# Tuning a helical minibinder against an HMA domain-containing protein

The target is an HMA domain-containing protein from Amygdaloideae.

Target sequence: MQQKIVIKVQLTSENCRTKALKIAAEAKGVSNVCIDVEKAEVEVIGVGVDAVSLAKSLEKQLGFASIVSVGEVKKTRGARASHSNSMDIKLYSLSTL

Starting binder sequence: QIEIIKKLYEEILSLLTDPEERQFLINVTQQFTYIIEELIQKQQQQQQQQQQQQQQQEKIDEILEDFIDLLQFMLKRAEEKRSQ

All structures and effects on binding described here are predicted by computer, not measured.

## 1. Positions 10, 33 and 59

The first mutant changes the binder's Glu10 to Arg, Thr33 to Ile and Lys59 to Gln, one edit per helix. The old contacts are unknown, since the starting design cannot be placed reliably on the target.

The modelled interaction gets stronger, and this mutant becomes the current lead. Arg10 forms a salt bridge with the target's Asp88, Ile33 nestles against its Lys90, Leu91 and Leu94, and Gln59 hydrogen-bonds to its Asn15. Charge pairing, nonpolar burial and hydrogen bonding could each contribute.

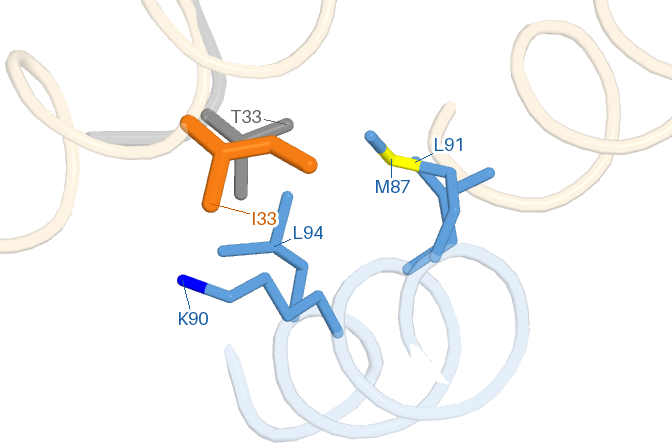
Thr33 to Ile near the target's Met87, Lys90, Leu91 and Leu94, with the old side chain gray, the new one orange and target residues blue. Here and below, any dashes link polar atoms that lie close in one sampled model; the text counts only contacts that most of the models share.

## 2. Positions 35, 62, 70 and 73

The edits are Ile35 to Tyr, Glu62 to Trp, Leu70 to Gln and Phe73 to Tyr. Ile35 rests on the target's Glu14, Arg17 and Thr18, while Glu62 bonds to its Asn15 and Lys19. Leu70 and Phe73 together cover the target's Lys22, Ala25 and Glu26.

The mutant scores far below the current lead, with no dependable binding geometry. Added bulk, a lost salt bridge and reduced nonpolar surface are all possible causes.

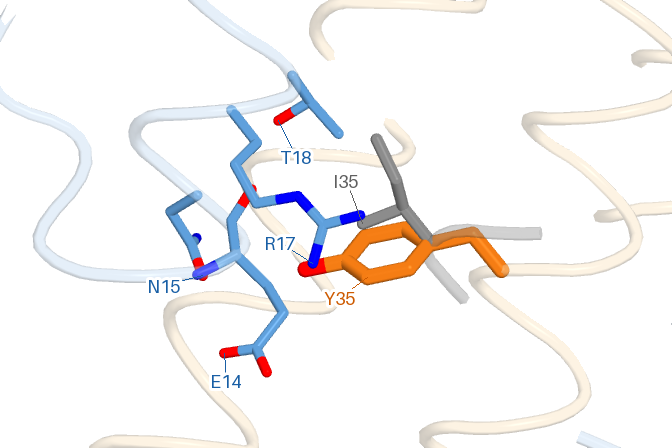
Ile35 to Tyr, overlaid on the earlier pose, near the target's Glu14, Asn15, Arg17 and Thr18.

## 3. Positions 30 and 83

This mutant takes Gln30 to Lys and Ser83 to Asn. Gln30 leans on the target's Met87, and Ser83 has no lasting partner.

Predicted binding is about the same, so neither edit is kept. Lys30 still meets that methionine, probably because its methylene groups serve as well as glutamine's. Asn83 remains unengaged.

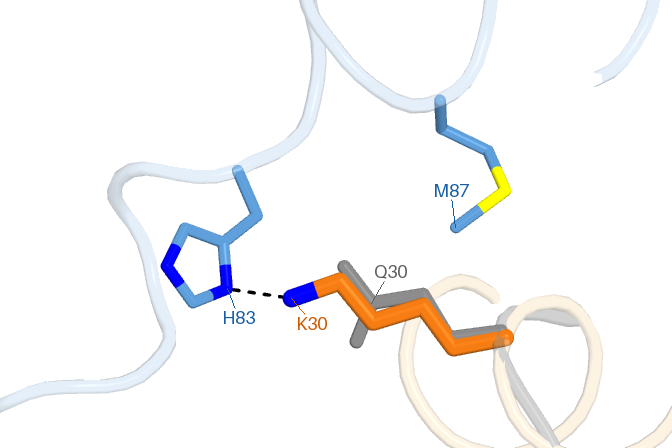
Gln30 to Lys beside the target's His83 and Met87.

## 4. Positions 27, 32 and 38

The second helix receives Asn27 to Trp, Phe32 to Val and Glu38 to Trp. Asn27 grazes the target's Asn32 and Val33, Phe32 lies against its Thr18 and Leu21, and Glu38 pairs with its Arg17.

The mutant underperforms badly in silico and has no well-defined placement. Valine may be too short to replace the ring, while the tryptophans add bulk and remove a charge pair. These effects cannot be separated.

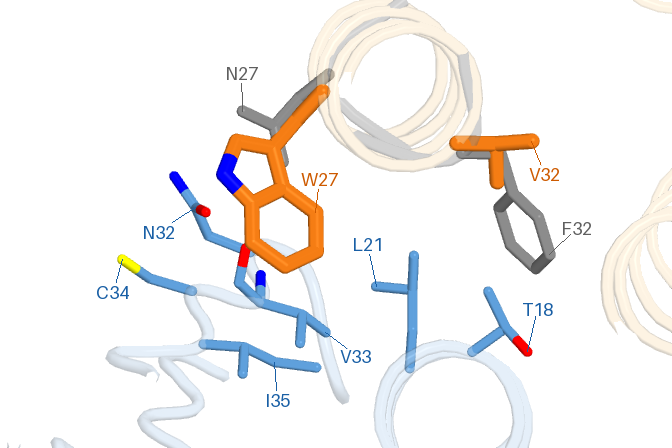
Asn27 to Trp and Phe32 to Val, overlaid on the earlier pose, near the target's Thr18, Leu21, Asn32 and Val33.

## 5. Positions 33 and 59

Here the edits are Ile33 to Val and Gln59 to Glu. Ile33 touches the target's Lys90, Leu91 and Leu94, and Gln59 hydrogen-bonds to its Asn15.

The mutant scores level with the current lead, which stays. Val33 no longer reaches the target's Leu91, and Glu59 touches Asn15 without bonding to it. Those hydrogen bonds appear dispensable, and a smaller β-branched residue seems adequate at 33.

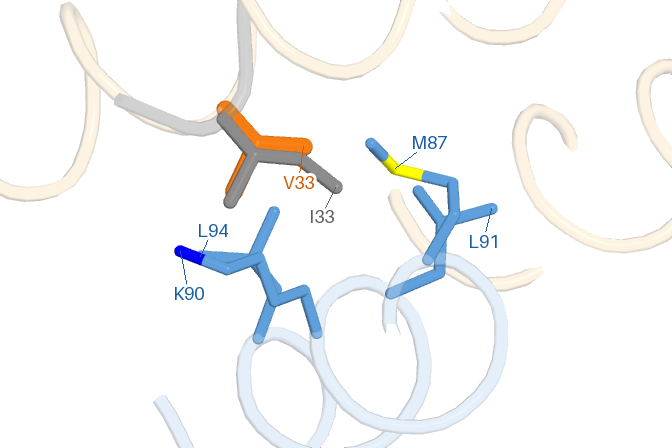
Ile33 to Val among the target's Met87, Lys90, Leu91 and Leu94.

## 6. Positions 70 and 77

The third helix gets Leu70 to Met and Arg77 to Phe. Leu70 sits against the target's Lys22, Ala25 and Glu26, and Arg77 hydrogen-bonds to that glutamate's backbone.

The modelled interaction is essentially unchanged, and the edits are dropped. Met70 preserves much of leucine's footprint, while Phe77 finds no regular partner. The binder's Val28 gains contact with the target's Leu21 and Ala25, which may compensate.

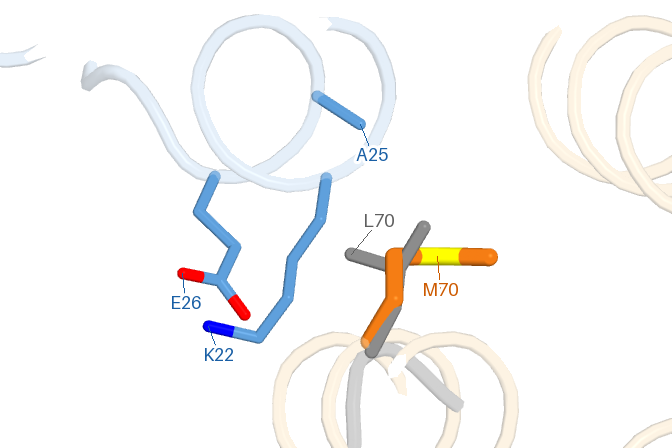
Leu70 to Met facing the target's Lys22, Ala25 and Glu26.

## 7. Positions 27 and 56

The next pair is Asn27 to Asp and Gln56 to Leu. Asn27 brushes the target's Asn32 and Val33, while Gln56 holds no persistent contact.

The pair is predicted to boost binding and enters the current lead. Asp27 only skims the target's Asn32, and Leu56 stays clear, so the contacts do not explain the gain.

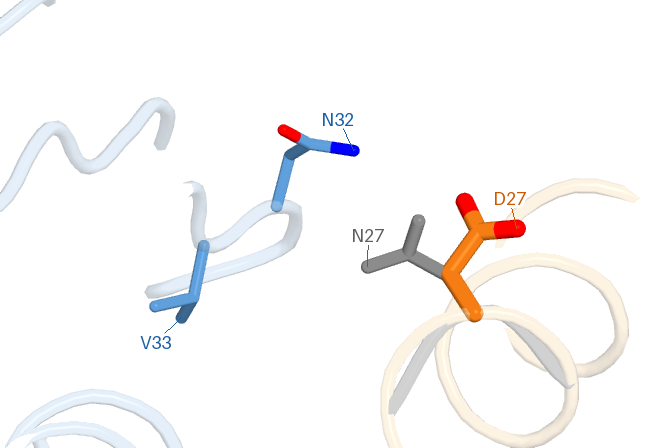
Asn27 to Asp near the target's Asn32 and Val33.

## 8. Positions 20 and 27

This mutant combines Glu20 to Leu with Asp27 to Asn, a reversion. Glu20 lightly touches the target's Gln2 and Lys75, and Asp27 its Asn32.

It outperforms the current lead in silico and replaces it. Leu20 just reaches the target's Lys75, and Asn27 remains marginal, leaving no obvious structural reason. Evidently the previous gain can be exceeded without Asp27.

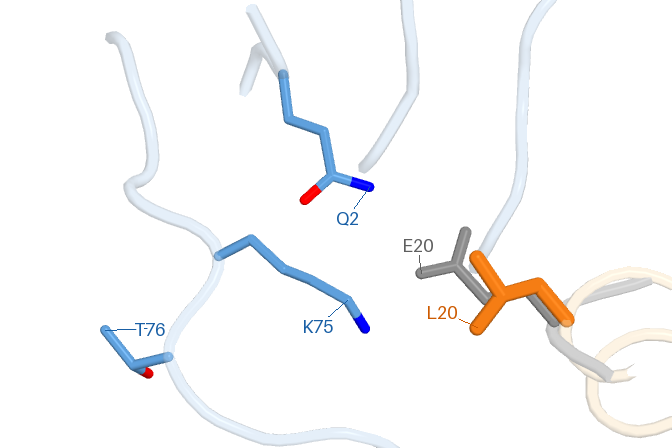
Glu20 to Leu near the target's Gln2, Lys75 and Thr76.

## 9. Positions 20 and 64

The edits are Leu20 to Glu and Leu64 to Met. Leu20 grazes the target's Lys75, and Leu64 lies outside the interface.

The modelled interaction gets weaker, so both leucines stay. Glu20 forms a salt bridge with the target's Lys75, while Met64 remains unengaged. Together with the previous mutant, this suggests that leucine suits position 20 better. An exposed ion pair often gains little over interacting with water.

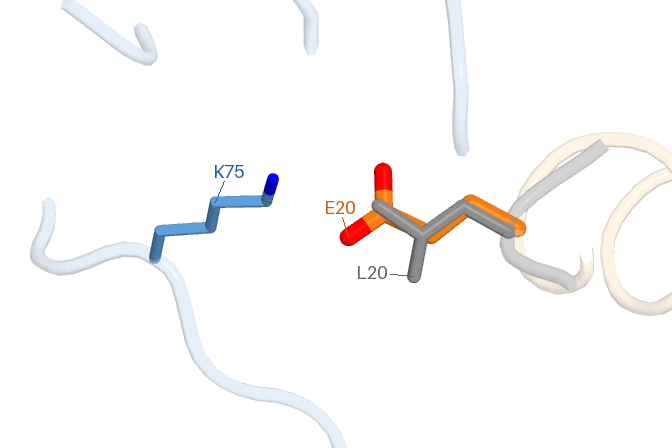
Leu20 to Glu beside the target's Lys75.

## 10. Positions 5, 9, 63 and 64

This mutant carries Ile5 to Met, Tyr9 to Trp, Ile63 to Thr and Leu64 to Tyr. Ile5 skims the target's Leu91, Tyr9 lies across its Met87 and Leu91, and Ile63 meets its Glu14, Asn15 and Thr18. Leu64 has no regular target partner.

The set is predicted to diminish binding sharply, and the binder's placement becomes uncertain. Tryptophan may crowd the site that tyrosine fills, or the other edits may disturb packing between the binder's helices.

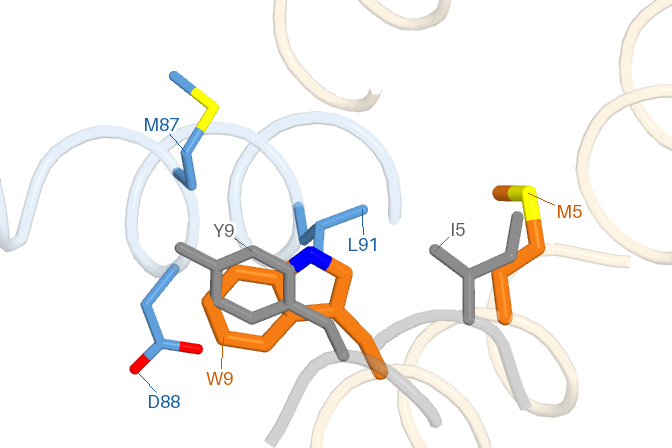
Tyr9 to Trp and Ile5 to Met near the target's Met87, Asp88 and Leu91.

## 11. Positions 20, 33 and 39

The edits are Leu20 to Glu, Ile33 to Leu and Leu39 to Gln. Leu20 brushes the target's Lys75, Ile33 fits among its Met87, Lys90, Leu91 and Leu94, and Leu39 touches its Glu14.

The mutant falls far below the current lead in silico. Leu33 loses the target's Met87 and Lys90, Glu20 goes unpaired, and Gln39 keeps the old contact. Since valine was tolerated at 33, branching near the backbone may matter there, although Glu20 is also suspect.

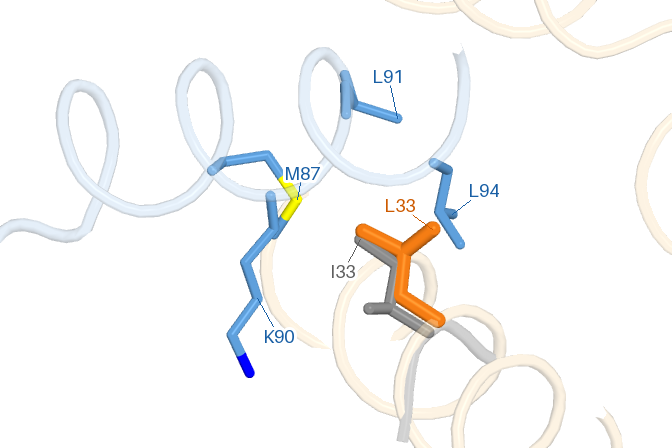
Ile33 to Leu among the target's Met87, Lys90, Leu91 and Leu94.

## 12. Positions 2, 34, 37 and 48

This set comprises Ile2 to Ala, Tyr34 to Asp, Glu37 to Leu and Gln48 to His. Ile2 contacts the target's Leu94 and Ser95. Tyr34 and Glu37 only graze its Arg17 and Leu94, respectively, and Gln48 sits in a loop without a target partner.

The mutant scores above the current lead and takes its place. Asp34 forms a salt bridge with the target's Lys90, Leu37 rests on its Ser93, and His48 stays free. Ala2 retains the target's Leu94, which the binder's Ile5 now also reaches. A closer fit along this target helix plausibly explains the gain.

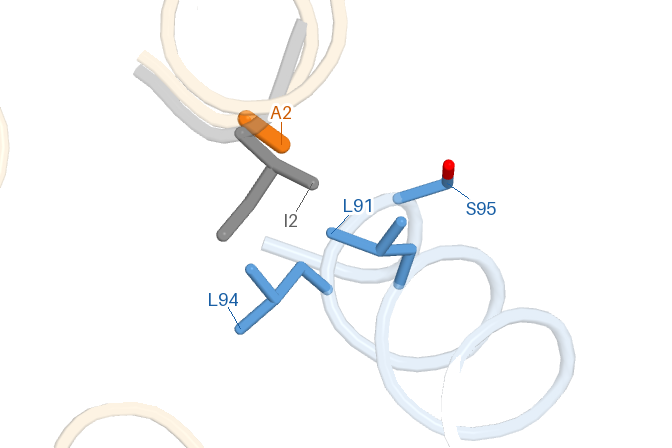
Ile2 to Ala near the target's Leu91, Leu94 and Ser95.

## 13. Positions 32, 37 and 73

The edits are Phe32 to His, Leu37 to Tyr and Phe73 to Gln. Phe32 covers the target's Thr18 and Leu21, Leu37 its Ser93, and Phe73 its Glu26.

The modelled interaction gets much weaker. His32 keeps the same neighbours, Tyr37 hydrogen-bonds to the backbone of the target's Leu94, and Gln73 bonds to its Glu26. These bonds may not repay the loss of nonpolar surface. The binder's Asp69 also pairs with the target's Lys22 but comes close to the like-charged Glu26.

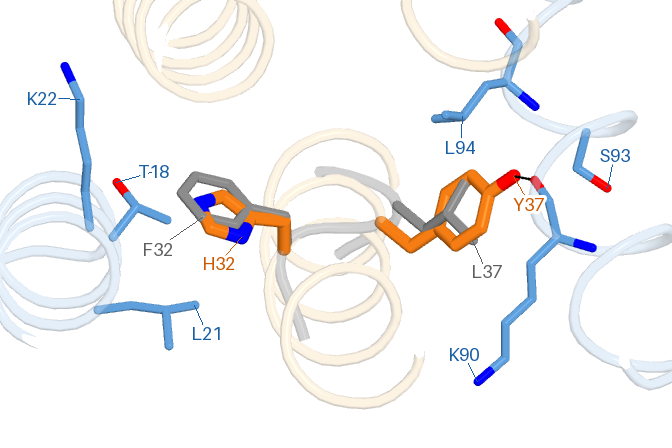
Phe32 to His and Leu37 to Tyr with the target's Thr18, Leu21, Ser93 and Leu94.

## 14. Positions 2, 23, 24 and 63

Here the edits are Ala2 to Tyr, Gln23 to Lys, Phe24 to Tyr and Ile63 to His. Ala2 touches the target's Leu94, and Gln23 meets its Arg80 and hydrogen-bonds to its Ala81 backbone. Phe24 spans the target's Ala25 and Val30 through Val33, while Ile63 contacts its Glu14, Asn15 and Thr18.

In silico, the mutant underperforms by a wide margin. Tyr2 adds the target's Ser95, but Lys23 loses glutamine's contacts. Tyr24 and His63 bond to the target backbone at Ala25 and Glu14, while Tyr24 loses its Val33. Again, polar groups may be poor substitutes for close nonpolar packing.

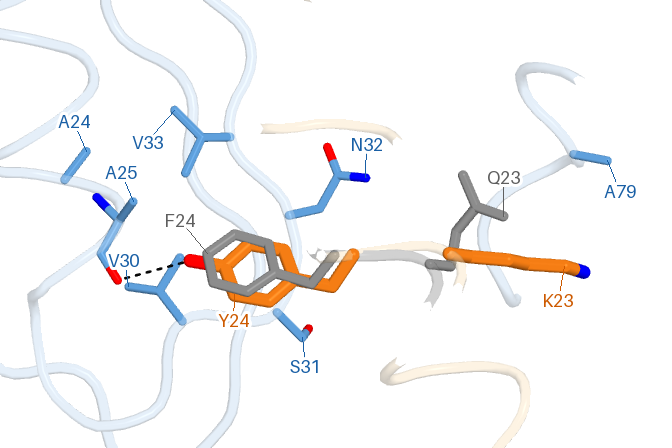
Phe24 to Tyr and Gln23 to Lys near the target's Ala25, Val30, Ser31, Asn32, Val33 and Ala79.

## 15. Positions 6, 35 and 40

This mutant takes Lys6 to Ile, Ile35 to Asn and Ile40 to Phe. Lys6 lies along the target's Leu91 and hydrogen-bonds to its Ser95. Ile35 rests on the target's Glu14, Arg17 and Thr18, and Ile40 on its Leu97.

These edits are predicted to boost binding and pass into the current lead. Ile6 and Phe40 stay on the target's leucines, Asn35 disengages, and the binder shifts, bringing its Leu20 onto the target's Gly29 and Val47. Better nonpolar matching, release of the contacts at 35, or both may favor this arrangement.

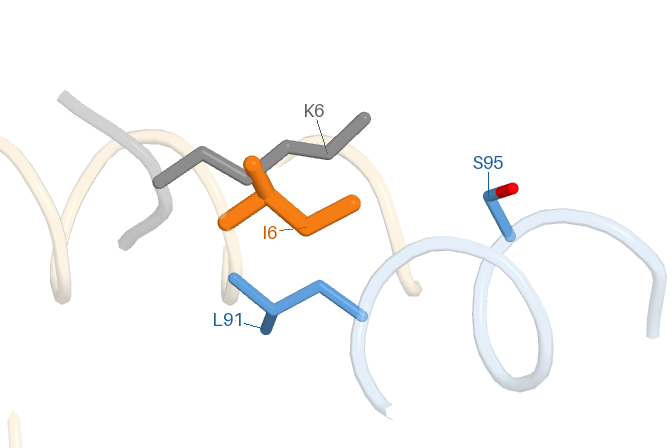
Lys6 to Ile beside the target's Leu91 and Ser95.

## 16. Positions 30, 64 and 70

The edits are Gln30 to Ser, Leu64 to Met and Leu70 to Thr. Gln30 contacts the target's Met87 and Lys90, Leu70 its Leu21 and Lys22, and Leu64 nothing consistently.

The mutant scores on a par with the current lead and is set aside. Ser30 and Thr70 touch the target only lightly, while Met64 reaches its Leu94. Contacts gained elsewhere, including the binder's Val28 with the target's Ala25, may balance those lost.

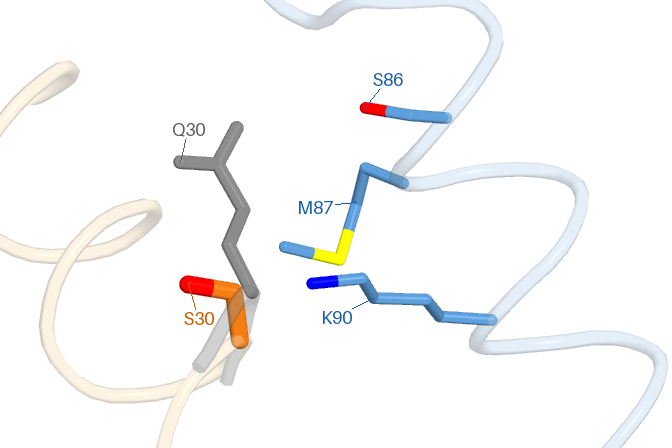
Gln30 to Ser near the target's Ser86, Met87 and Lys90.

## 17. Positions 34 and 77

Both edits conserve charge: Asp34 to Glu and Arg77 to Lys. Asp34 pairs with the target's Lys90, and Arg77 hydrogen-bonds to its Glu26 backbone.

The pair is predicted to diminish binding and is discarded. Glu34 loses the salt bridge, Lys77 disengages, and the binder's Leu20 leaves the target's Gly29 and Val47 as the pose moves. Because phenylalanine was tolerated at 77, the extra length at 34 is the likelier cause, though that comparison involved an earlier pose.

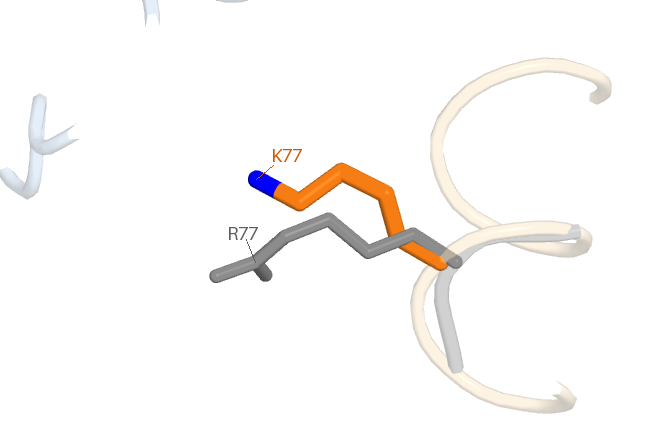
Arg77 to Lys, with the previous binder overlaid on the new pose.

## 18. Positions 30 and 70

This mutant has Gln30 to Ser and Leu70 to Thr. Gln30 leans on the target's Met87 and Lys90, and Leu70 on its Leu21 and Lys22.

The modelled interaction holds steady, and the current lead stands. Both shorter side chains make only glancing contact. The resemblance to mutant 16 suggests that Met64 matters little, which also points to Glu20 as the liability in mutant 9.

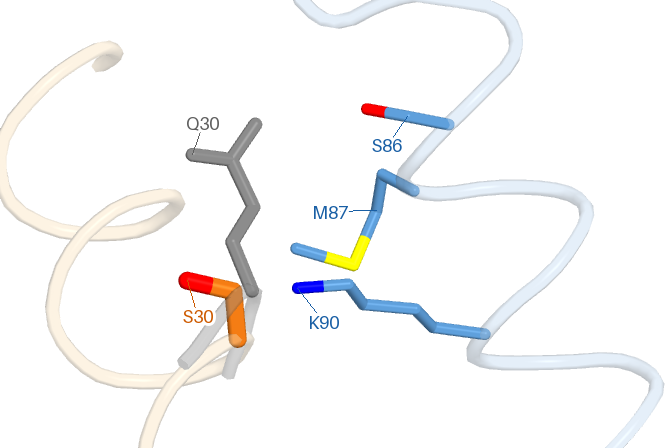
Gln30 to Ser beside the target's Ser86, Met87 and Lys90.

## What the predictions favor

The best design overall is mutant 15, which also inherits from mutants 1, 7, 8 and 12. It scores far above the starting design and has a confidently predicted interface.

Final binder sequence: QAEIIIKLYREILSLLTDPLERQFLINVTQQFIDNILELFQKQQQQQHQQQQQQQLQEQIDEILEDFIDLLQFMLKRAEEKRSQ

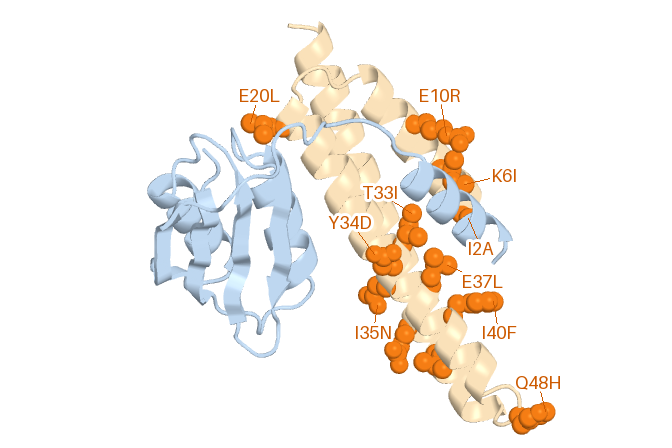
The final complex, with the target pale blue, the binder pale orange and side chains that differ from the start as orange spheres.

The predictions favor nonpolar coverage of the target's Met87, Leu91, Leu94 and Leu97. The binder supplies it through a small Ala2, aliphatic residues at 5, 6, 36 and 37, rings at 9 and 40, and a β-branched residue at 33. Beside these, the short Asp34 pairs with the target's Lys90.

A second patch runs from the target's Leu21 to its Val33. It takes the binder's Leu20 and phenylalanines at 24, 32 and 73, with Gln23, Asn27 and Gln31 hydrogen-bonding to nearby target backbone. Positions 30 and 70 tolerate shorter side chains, and position 35 need not touch the target.

Since edits came in groups, the cautions are inferences. The predictions argue against glutamate at 20 or 34, leucine at 33, introducing several bulky aromatics at once, and making the interface phenylalanines smaller or more polar, even when that adds a hydrogen bond.